Fitting a minibinder to S-adenosylmethionine decarboxylase

A histidine lies on one strand of this target's binding site, a polar ring among valines, leucines and alanines. The target is S-adenosylmethionine decarboxylase from Cyanophyceae, and the binder is a helical miniprotein of 66 residues. All the structures and binding effects described here are computed, not measured.

Target sequence: MIFLPQPSYLPLGYCQTSVIKSHHFSAILSASPTVFSWQSEDFIQLLKQAAQTTGLTVVGELVVTFQPQGVSAVVLLAESHIALHFWPEAAKVTIDIHICDYQQENLPKAQMLTQILTQAISNSDKNNFWYYLSIHD

Starting binder sequence: GEEDEEDEELLAFLSPEAKRAVRLYIRFLKEKFGFSDEEIRTNRRVRHQLRALARTLAFYFPARER

The predicted pose of the binder on its target:
């Protein structure tokens, strides 16, 4: 397969920019009371639904429950991945979102994902919990 | 051999479950986008994405305490 942008984005024969854009959002969210009722499957379903709502393609998942407590979940995406860990002892959920711009700019989708996850986990519509890094290779 | 050596950079510190996740993801990339084994090893965009995934999996799914 040839992994080239669609012609409408990057015309053939143009000067190649060697920059691979990827977007990394990271947050430590406060866990609302609702999160404490969740099982590991609920975390995975949240990530899958959030990805689907933003138009990202889910291709795999992994979840583990830790002793004595805690849950890690990752959803694999065609566009990269989303991971979280629930820290019940701190009432926090750490989240890392990695979204790559292969054929299109995915920053708006990644931003929507942060909003969905913040509302679901913290019951908040504020967006100042997230640190953003644009990664160019 | 080369499949074992190719995966070592990505897989060395991953739990068994995380290794399976990376291997399945590589197969997805090959099937969906048609990447050859050579492209998986050498394409900068693909390698960047795989390294990010491996780092995330190592952090969130550490190898067991042994």
């Amino acid at each position: 397969m040839i992994f080239l942008p669609q012609p409408s984005y990057l015309p053939l024969g143009y000067c190649q920019t060697s920059v691979i854009k990827s977007h990394h959002f990271s947050a430590i969210l406060s866990a609302s009371p609702t999160v404490f009722s969740w099982q590991s499957e609920d975390f995975i379903q949240l990530l899958k639904q959030a990805a689907q709502t933003t138009g990202l393609t889910v291709v795999g998942e992994l979840v583990v429950t830790f002793q004595p407590q805690g849950v890690s979940a990752v959803v694999l995406l065609a566009e990269s991945h989303i991971a979280l860990h629930f820290w019940p002892e701190a009432a926090k959920v750490t989240i890392d979102i990695h979204i790559c711009d292969y054929q299109q700019e995915n920053l708006p989708k990644a931003q929507m994902l942060t909003q969905i996850l913040t509302q679901a986990i913290s019951n908040s519509d504020k967006n100042n919990f997230w640190y953003y890094l644009s990664i160019h290779d | 051999g080369e499949e074992d050596e190719e995966d070592e950079e990505l897989l060395a510190f991953l739990s068994p479950e995380a290794k399976r996740a990376v291997r399945l993801y590589i197969r997805f990339l090959k099937e969906k986008f048609g990447f050859s084994d050579e492209e998986i090893r050498t394409n900068r965009r693909v390698r960047h994405q795989l390294r990010a995934l491996a780092r995330t999996l190592a952090f969130y799914f550490p190898a067991r305490e042994r």

The histidine is target H81, and the starting binder meets it with L53 and T56 of helix 4. Farther along the binder, Y60 and F61 lie across the target's strands, while Y25 and F28 of helix 2 sit by target V59. Each trial makes one or more mutations in the template, meaning the best binder so far, and is judged against it.

1. What happens with R44W/F61Y, which puts a tryptophan in helix 4 and a tyrosine in the loop after it? Predicted binding is far weaker, and the template stays. In the template, R44 forms a salt bridge with target D137, and F61 rests against target L62, V63, V64, S72, A73 and V74. The mutant cannot be placed reliably on the target, so it has no new contacts to read. Losing the charge pair could hurt, as could pushing a hydroxyl into a largely nonpolar patch, but the trial does not separate them.

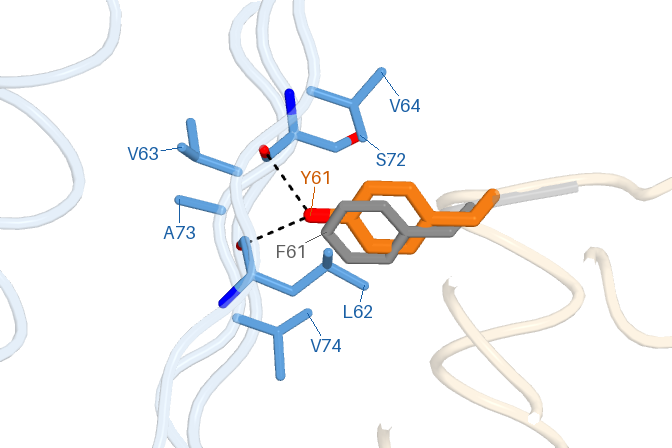
Binder mutation F61Y is shown with the old side chain in gray, the new one in orange, and target L62, V63, V64, S72, A73 and V74 in blue. These views use one predicted model apiece and draw its polar contacts as dashes; the text counts only contacts that most of the models share.

2. How does the binder fare with L29F, an aromatic ring for a leucine in helix 2? It comes out ahead in the prediction and becomes the template. Neither side chain keeps a steady hold on the target, but contacts appear elsewhere: binder Y25 with target S80, binder R45 with target Y102, and binder H48 with target I20. The larger residue may act indirectly, by adjusting how the helices sit.

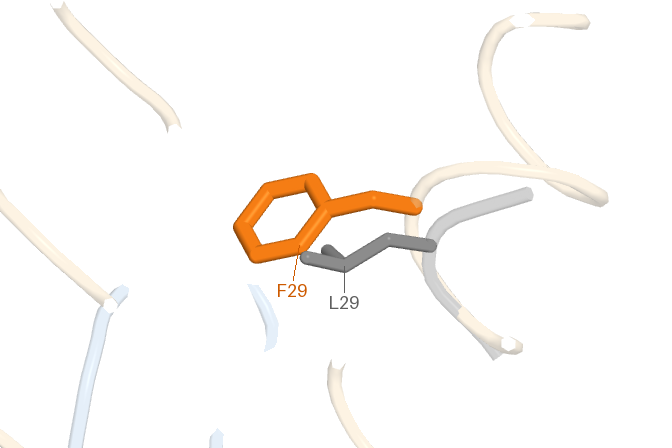
Binder mutation L29F is shown, with no target residue near enough to draw.

3. What does F28I do, one position earlier in the same helix? It is inferior by the score and is dropped. F28 touches target V59 and A78, whereas isoleucine reaches only V59. Among other adjustments, binder F33 leaves target Y102 for A78. A short, branched side chain probably cannot span this surface as a flat ring does.

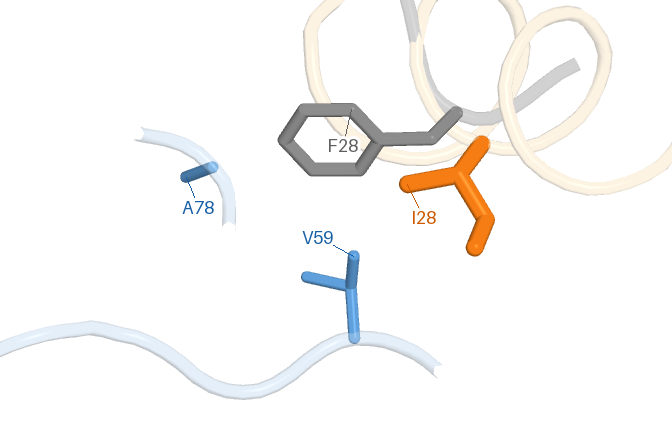
Binder mutation F28I is shown beside target V59 and A78.

4. Where does N43D/Y60F land, with an acid added to a loop and a hydroxyl removed from helix 4? It comes out behind in the prediction, so neither mutation is kept. D43 picks up a contact with target Y14. F60 retains the backbone hydrogen bond to target S72 and still lies against target A83, L84, H85 and D96, but the tyrosine's hydrogen bond to D96 is gone. That loss is a plausible cause, although the new charge at binder position 43 may contribute.

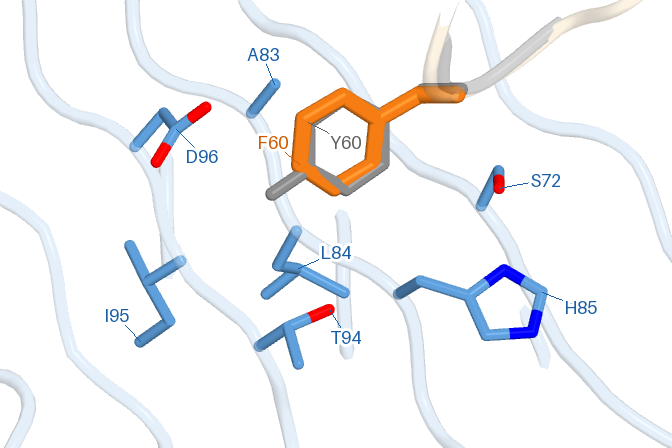
Binder mutation Y60F is shown with nearby target residues, including S72, A83, L84, H85 and D96.

5. What comes of F33R/V46L, with one mutation in helix 2 and another in helix 4? Predicted binding is stronger, and both join L29F in the template. F33 leans on target Y102, while R33 only grazes target T57 and A78; binder position 46 has no lasting target contact in either form. Elsewhere, binder L24, Y25 and F29 gain contacts with target V59, L77 and A78, respectively, though Y25 stops packing against target S80 and binder L57 leaves target V74. Helix 2 may be better seated, but neither mutation can take the credit alone.

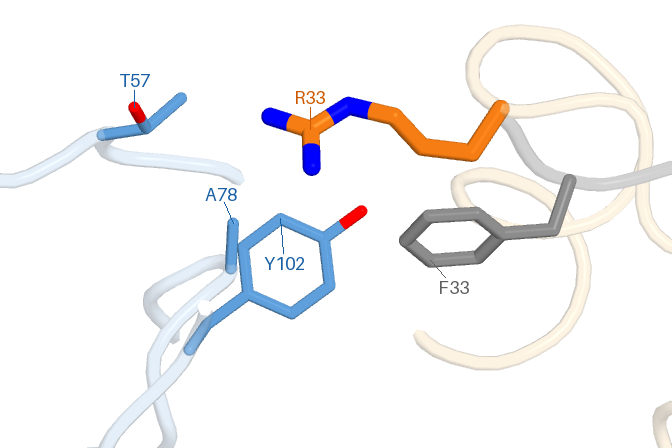
Binder mutation F33R is shown with target T57, A78 and Y102.

6. How does F28Y/Q49N compare, adding a hydroxyl in helix 2 and shortening an amide in helix 4? It is about level by the score, and the template stands. Y28 covers target V59 and A78 as phenylalanine does. N49 stays against target S80 and C100 but lacks the glutamine's hydrogen bond to the backbone of target A78. Around target D137, binder R44 trades its salt bridge for a bond to the backbone, while binder H48 gains a hydrogen bond and R51 a salt bridge. These polar exchanges may roughly cancel.

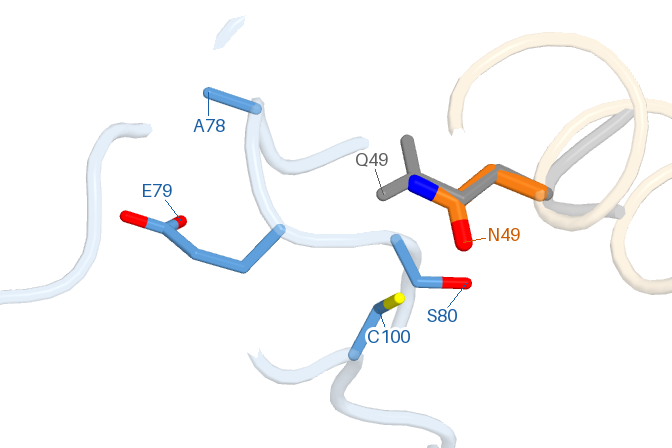
Binder mutation Q49N is shown with target A78, E79, S80 and C100.

7. What is the effect of F59K, a positive charge in place of a ring in helix 4? Predicted binding is essentially unchanged, and the mutation is left out. Binder F59 has no steady partner on the target, whereas the lysine forms a salt bridge with target D96. Charged groups give up favorable interactions with water in order to pair, which may be why the bridge brings no clear gain.

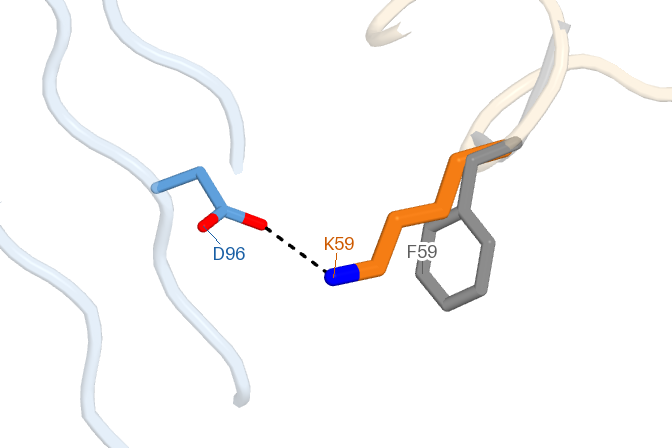
Binder mutation F59K is shown next to target D96.

8. What does F28Y do on its own? It roughly ties in the prediction, so the template keeps F28. Both rings lie against target V59 and A78, and the hydroxyl finds no new bond. Set beside the isoleucine of trial 3, this suggests that the ring does the work and the hydroxyl is simply tolerated.

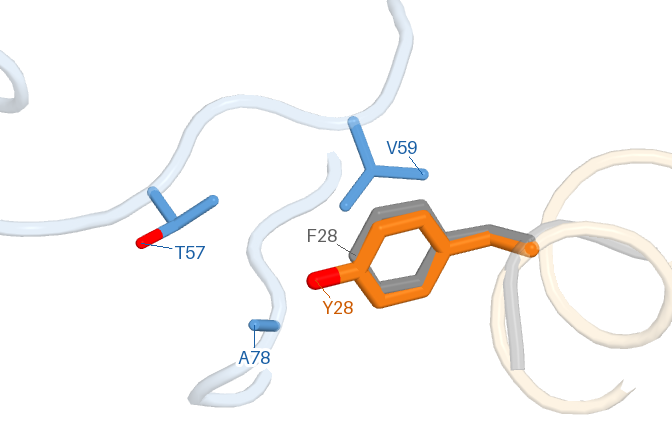
Binder mutation F28Y is shown with target T57, V59 and A78.

9. How does E17D/F29L turn out, shortening an acid and restoring the original leucine in helix 2? It is inferior by the score and is discarded. D17 still touches target L62, but L29 loses the ring's contact with target A78. Binder L24, Y25 and H48 also lose their packing against target V59, L77 and I20, respectively, despite some new contacts elsewhere. Given trial 2, the return to leucine is the likelier cause, though E17D is not tested alone.

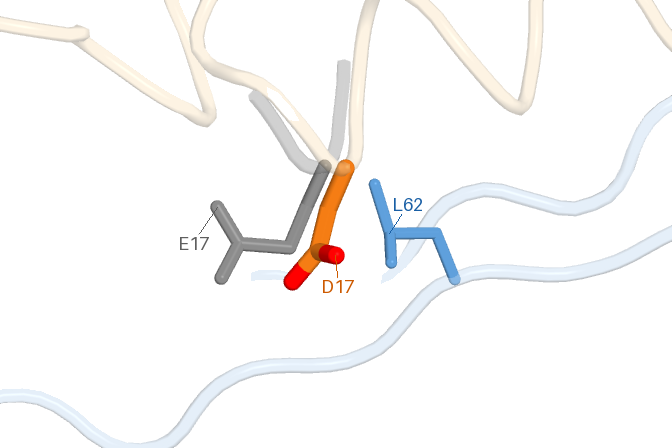
Binder mutation E17D is shown beside target L62.

10. What follows from F28Y/A52S, which adds a hydroxyl in each of helices 2 and 4? Predicted binding stays about the same, and so the template is retained. Y28 again covers target V59 and A78. Binder A52 only brushes target H81 and H98, while serine forms a hydrogen bond with H98. Binder R44 also bonds to the backbone of target S18, and binder R66 reaches target F66 and H85. As in trial 7, the added polar contacts may do little more than replace water.

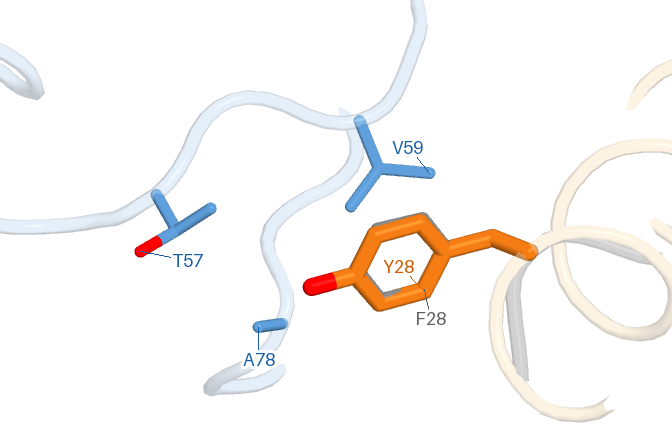
Binder mutation F28Y is shown near target T57, V59 and A78.

11. Where does Q49N stand by itself? It comes out about even in the prediction and is not adopted. The shorter amide again keeps target S80 and C100 and loses the bond to the backbone of target A78, which binder Y25 now takes up. Binder R44 gives up its salt bridge with target D137, and binder H48 forms a hydrogen bond there. The glutamine's bond appears dispensable, perhaps because other polar groups can rearrange.

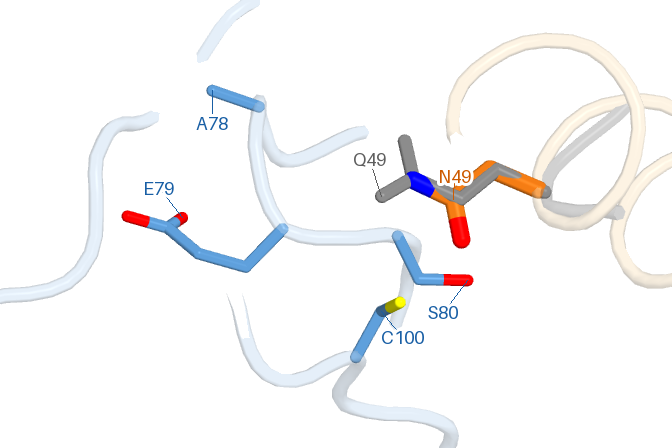
Binder mutation Q49N is shown among target A78, E79, S80 and C100.

12. How does the binder fare with L53F, an aromatic ring for a leucine in helix 4? Predicted binding is weaker, and leucine stays. Either side chain touches target L76 and H81. In helix 2, however, binder L24 loses target V59 and binder F29 loses target A78, although binder Y25 regains its packing with target S80. Extra bulk in the middle of the interface may nudge the neighboring helix out of place.

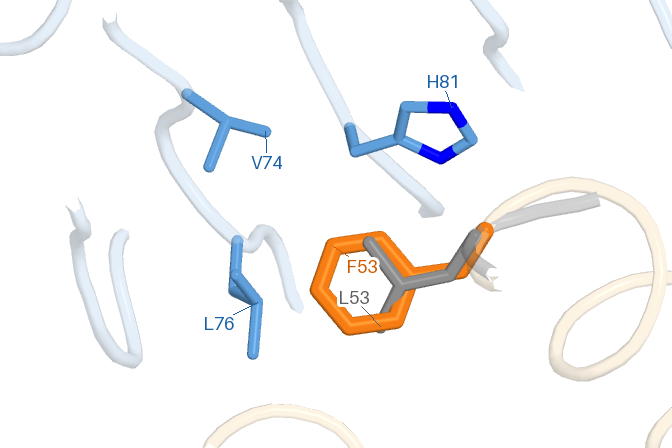
Binder mutation L53F is shown with target V74, L76 and H81.

13. What does F28I do now that the template carries R33 and L46? It comes out far behind in the prediction and is rejected. Isoleucine once more holds target V59 without reaching A78. This time binder L24 also loses target V59 and binder Q49 loses target S80, while binder L57 gains target V74. In trial 3, binder F33 moves onto target A78, and the absence of that substitute ring might explain the larger penalty here.

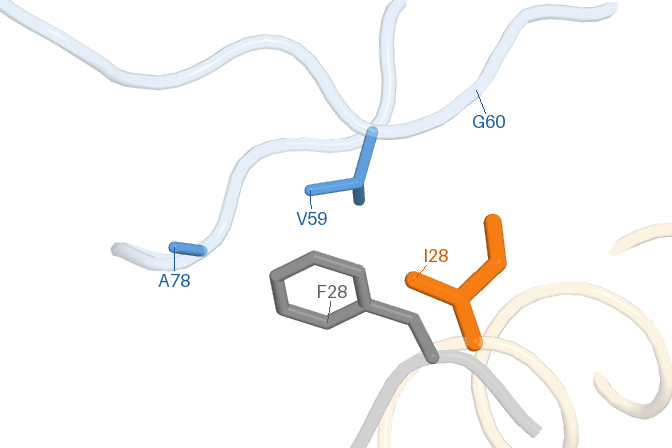
Binder mutation F28I is shown with target V59, G60 and A78.

14. What results from R45W/Q49K, which adds a large ring and moves a positive charge along helix 4? The pair is about equal to the template by the score and is not carried forward. R45 bonds to the backbone of target D101 and leans on Y102; tryptophan drops that bond but spreads over target V19, I20, C100, D101 and Y102. K49 reproduces the glutamine's contacts with target A78, S80 and C100. Broader packing may offset the lost bond, though the two mutations could also mask each other.

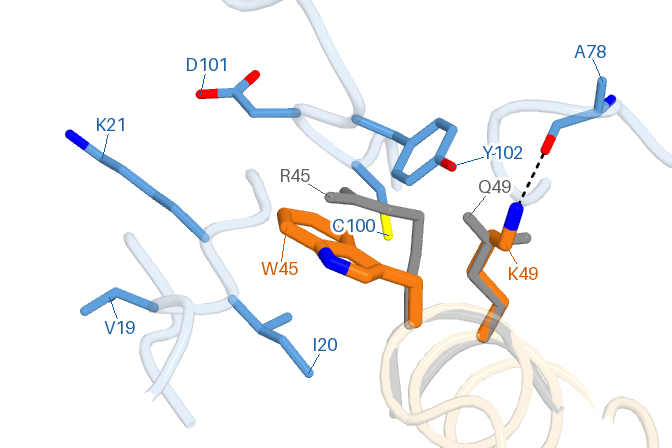
Binder mutations R45W/Q49K are shown with target V19, I20, K21, A78, C100, D101 and Y102.

15. What about L14I, which changes the branching of a loop residue? Predicted binding hardly moves, and the template keeps L14. Neither residue is in steady contact with the target. Binder L57 gains target V74, while binder L24 and P62 lose target V59 and F66. Evidently the L24 contact, also lost in trials 9, 12 and 13, can go without a clear penalty, so it is unlikely to explain those results alone.

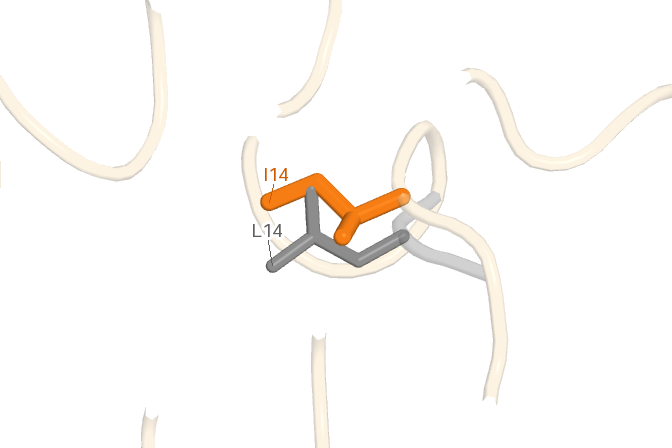
Binder mutation L14I is shown, with no target residue close enough to appear.

16. What happens with F61N, a small amide in the loop after helix 4? It is inferior by the score, and F61 remains. Asparagine leaves the whole patch formed by target L62 to V64 and S72 to V74, touching only target F66. The binder shifts, and its Y60 moves off target A83, L84 and H85 toward L62 and V64. The phenylalanine therefore seems both to cover a nonpolar surface and to hold its neighbor in position.

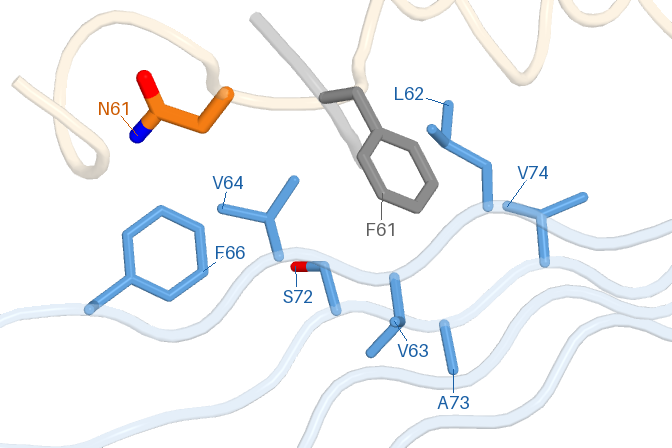
Binder mutation F61N is shown with target L62, V63, V64, F66, S72, A73 and V74.

17. How does R66Q compare, removing a side-chain charge at the binder's C terminus? It comes out about level in the prediction, and the template is unchanged. Neither arginine nor glutamine engages the target consistently, which fits a chain end that contributes little to the interface.

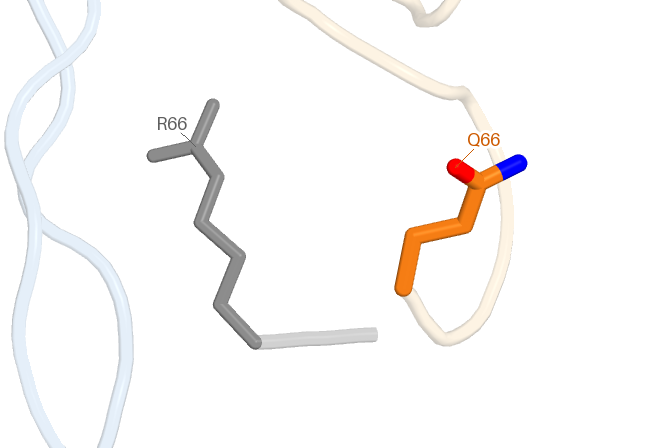
Binder mutation R66Q is shown with the old binder laid onto the new pose and no target residue near enough to draw.

The best design is the template from trial 5, which carries L29F/F33R/V46L. It is far superior to the starting binder by the score, and its interface is predicted with confidence.

Final binder sequence: GEEDEEDEELLAFLSPEAKRAVRLYIRFFKEKRGFSDEEIRTNRRLRHQLRALARTLAFYFPARER

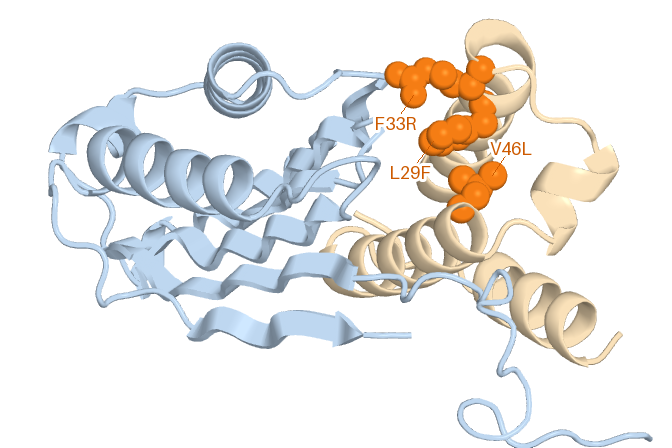
The whole final complex is shown with the target in pale blue, the binder in pale orange, and the side chains of L29F/F33R/V46L as orange spheres.

The predictions favor a binder that lays aromatic rings on this target's nonpolar surfaces. At binder position 61 they favor phenylalanine, covering the strands around target L62 and V74. At position 60 they appear to favor tyrosine, which bonds to target D96, although that evidence comes from a double mutation. Position 28 calls for a ring, phenylalanine or tyrosine, that spans target V59 and A78. Beside target H81, leucine is preferred to phenylalanine at position 53. Binder Y25 and T56 supply further packing and hydrogen bonds, but no alternatives to them are tested.

The predicted gains come from positions with little direct contact: phenylalanine at 29, and arginine at 33 together with leucine at 46, which seem to help seat helix 2 along target V59, L77 and A78. Position 49 tolerates other polar residues, and added polar contacts from positions 52 and 59 bring no clear benefit. The predictions argue against isoleucine at 28, a ring at 53, asparagine at 61 and the R44W/F61Y pair.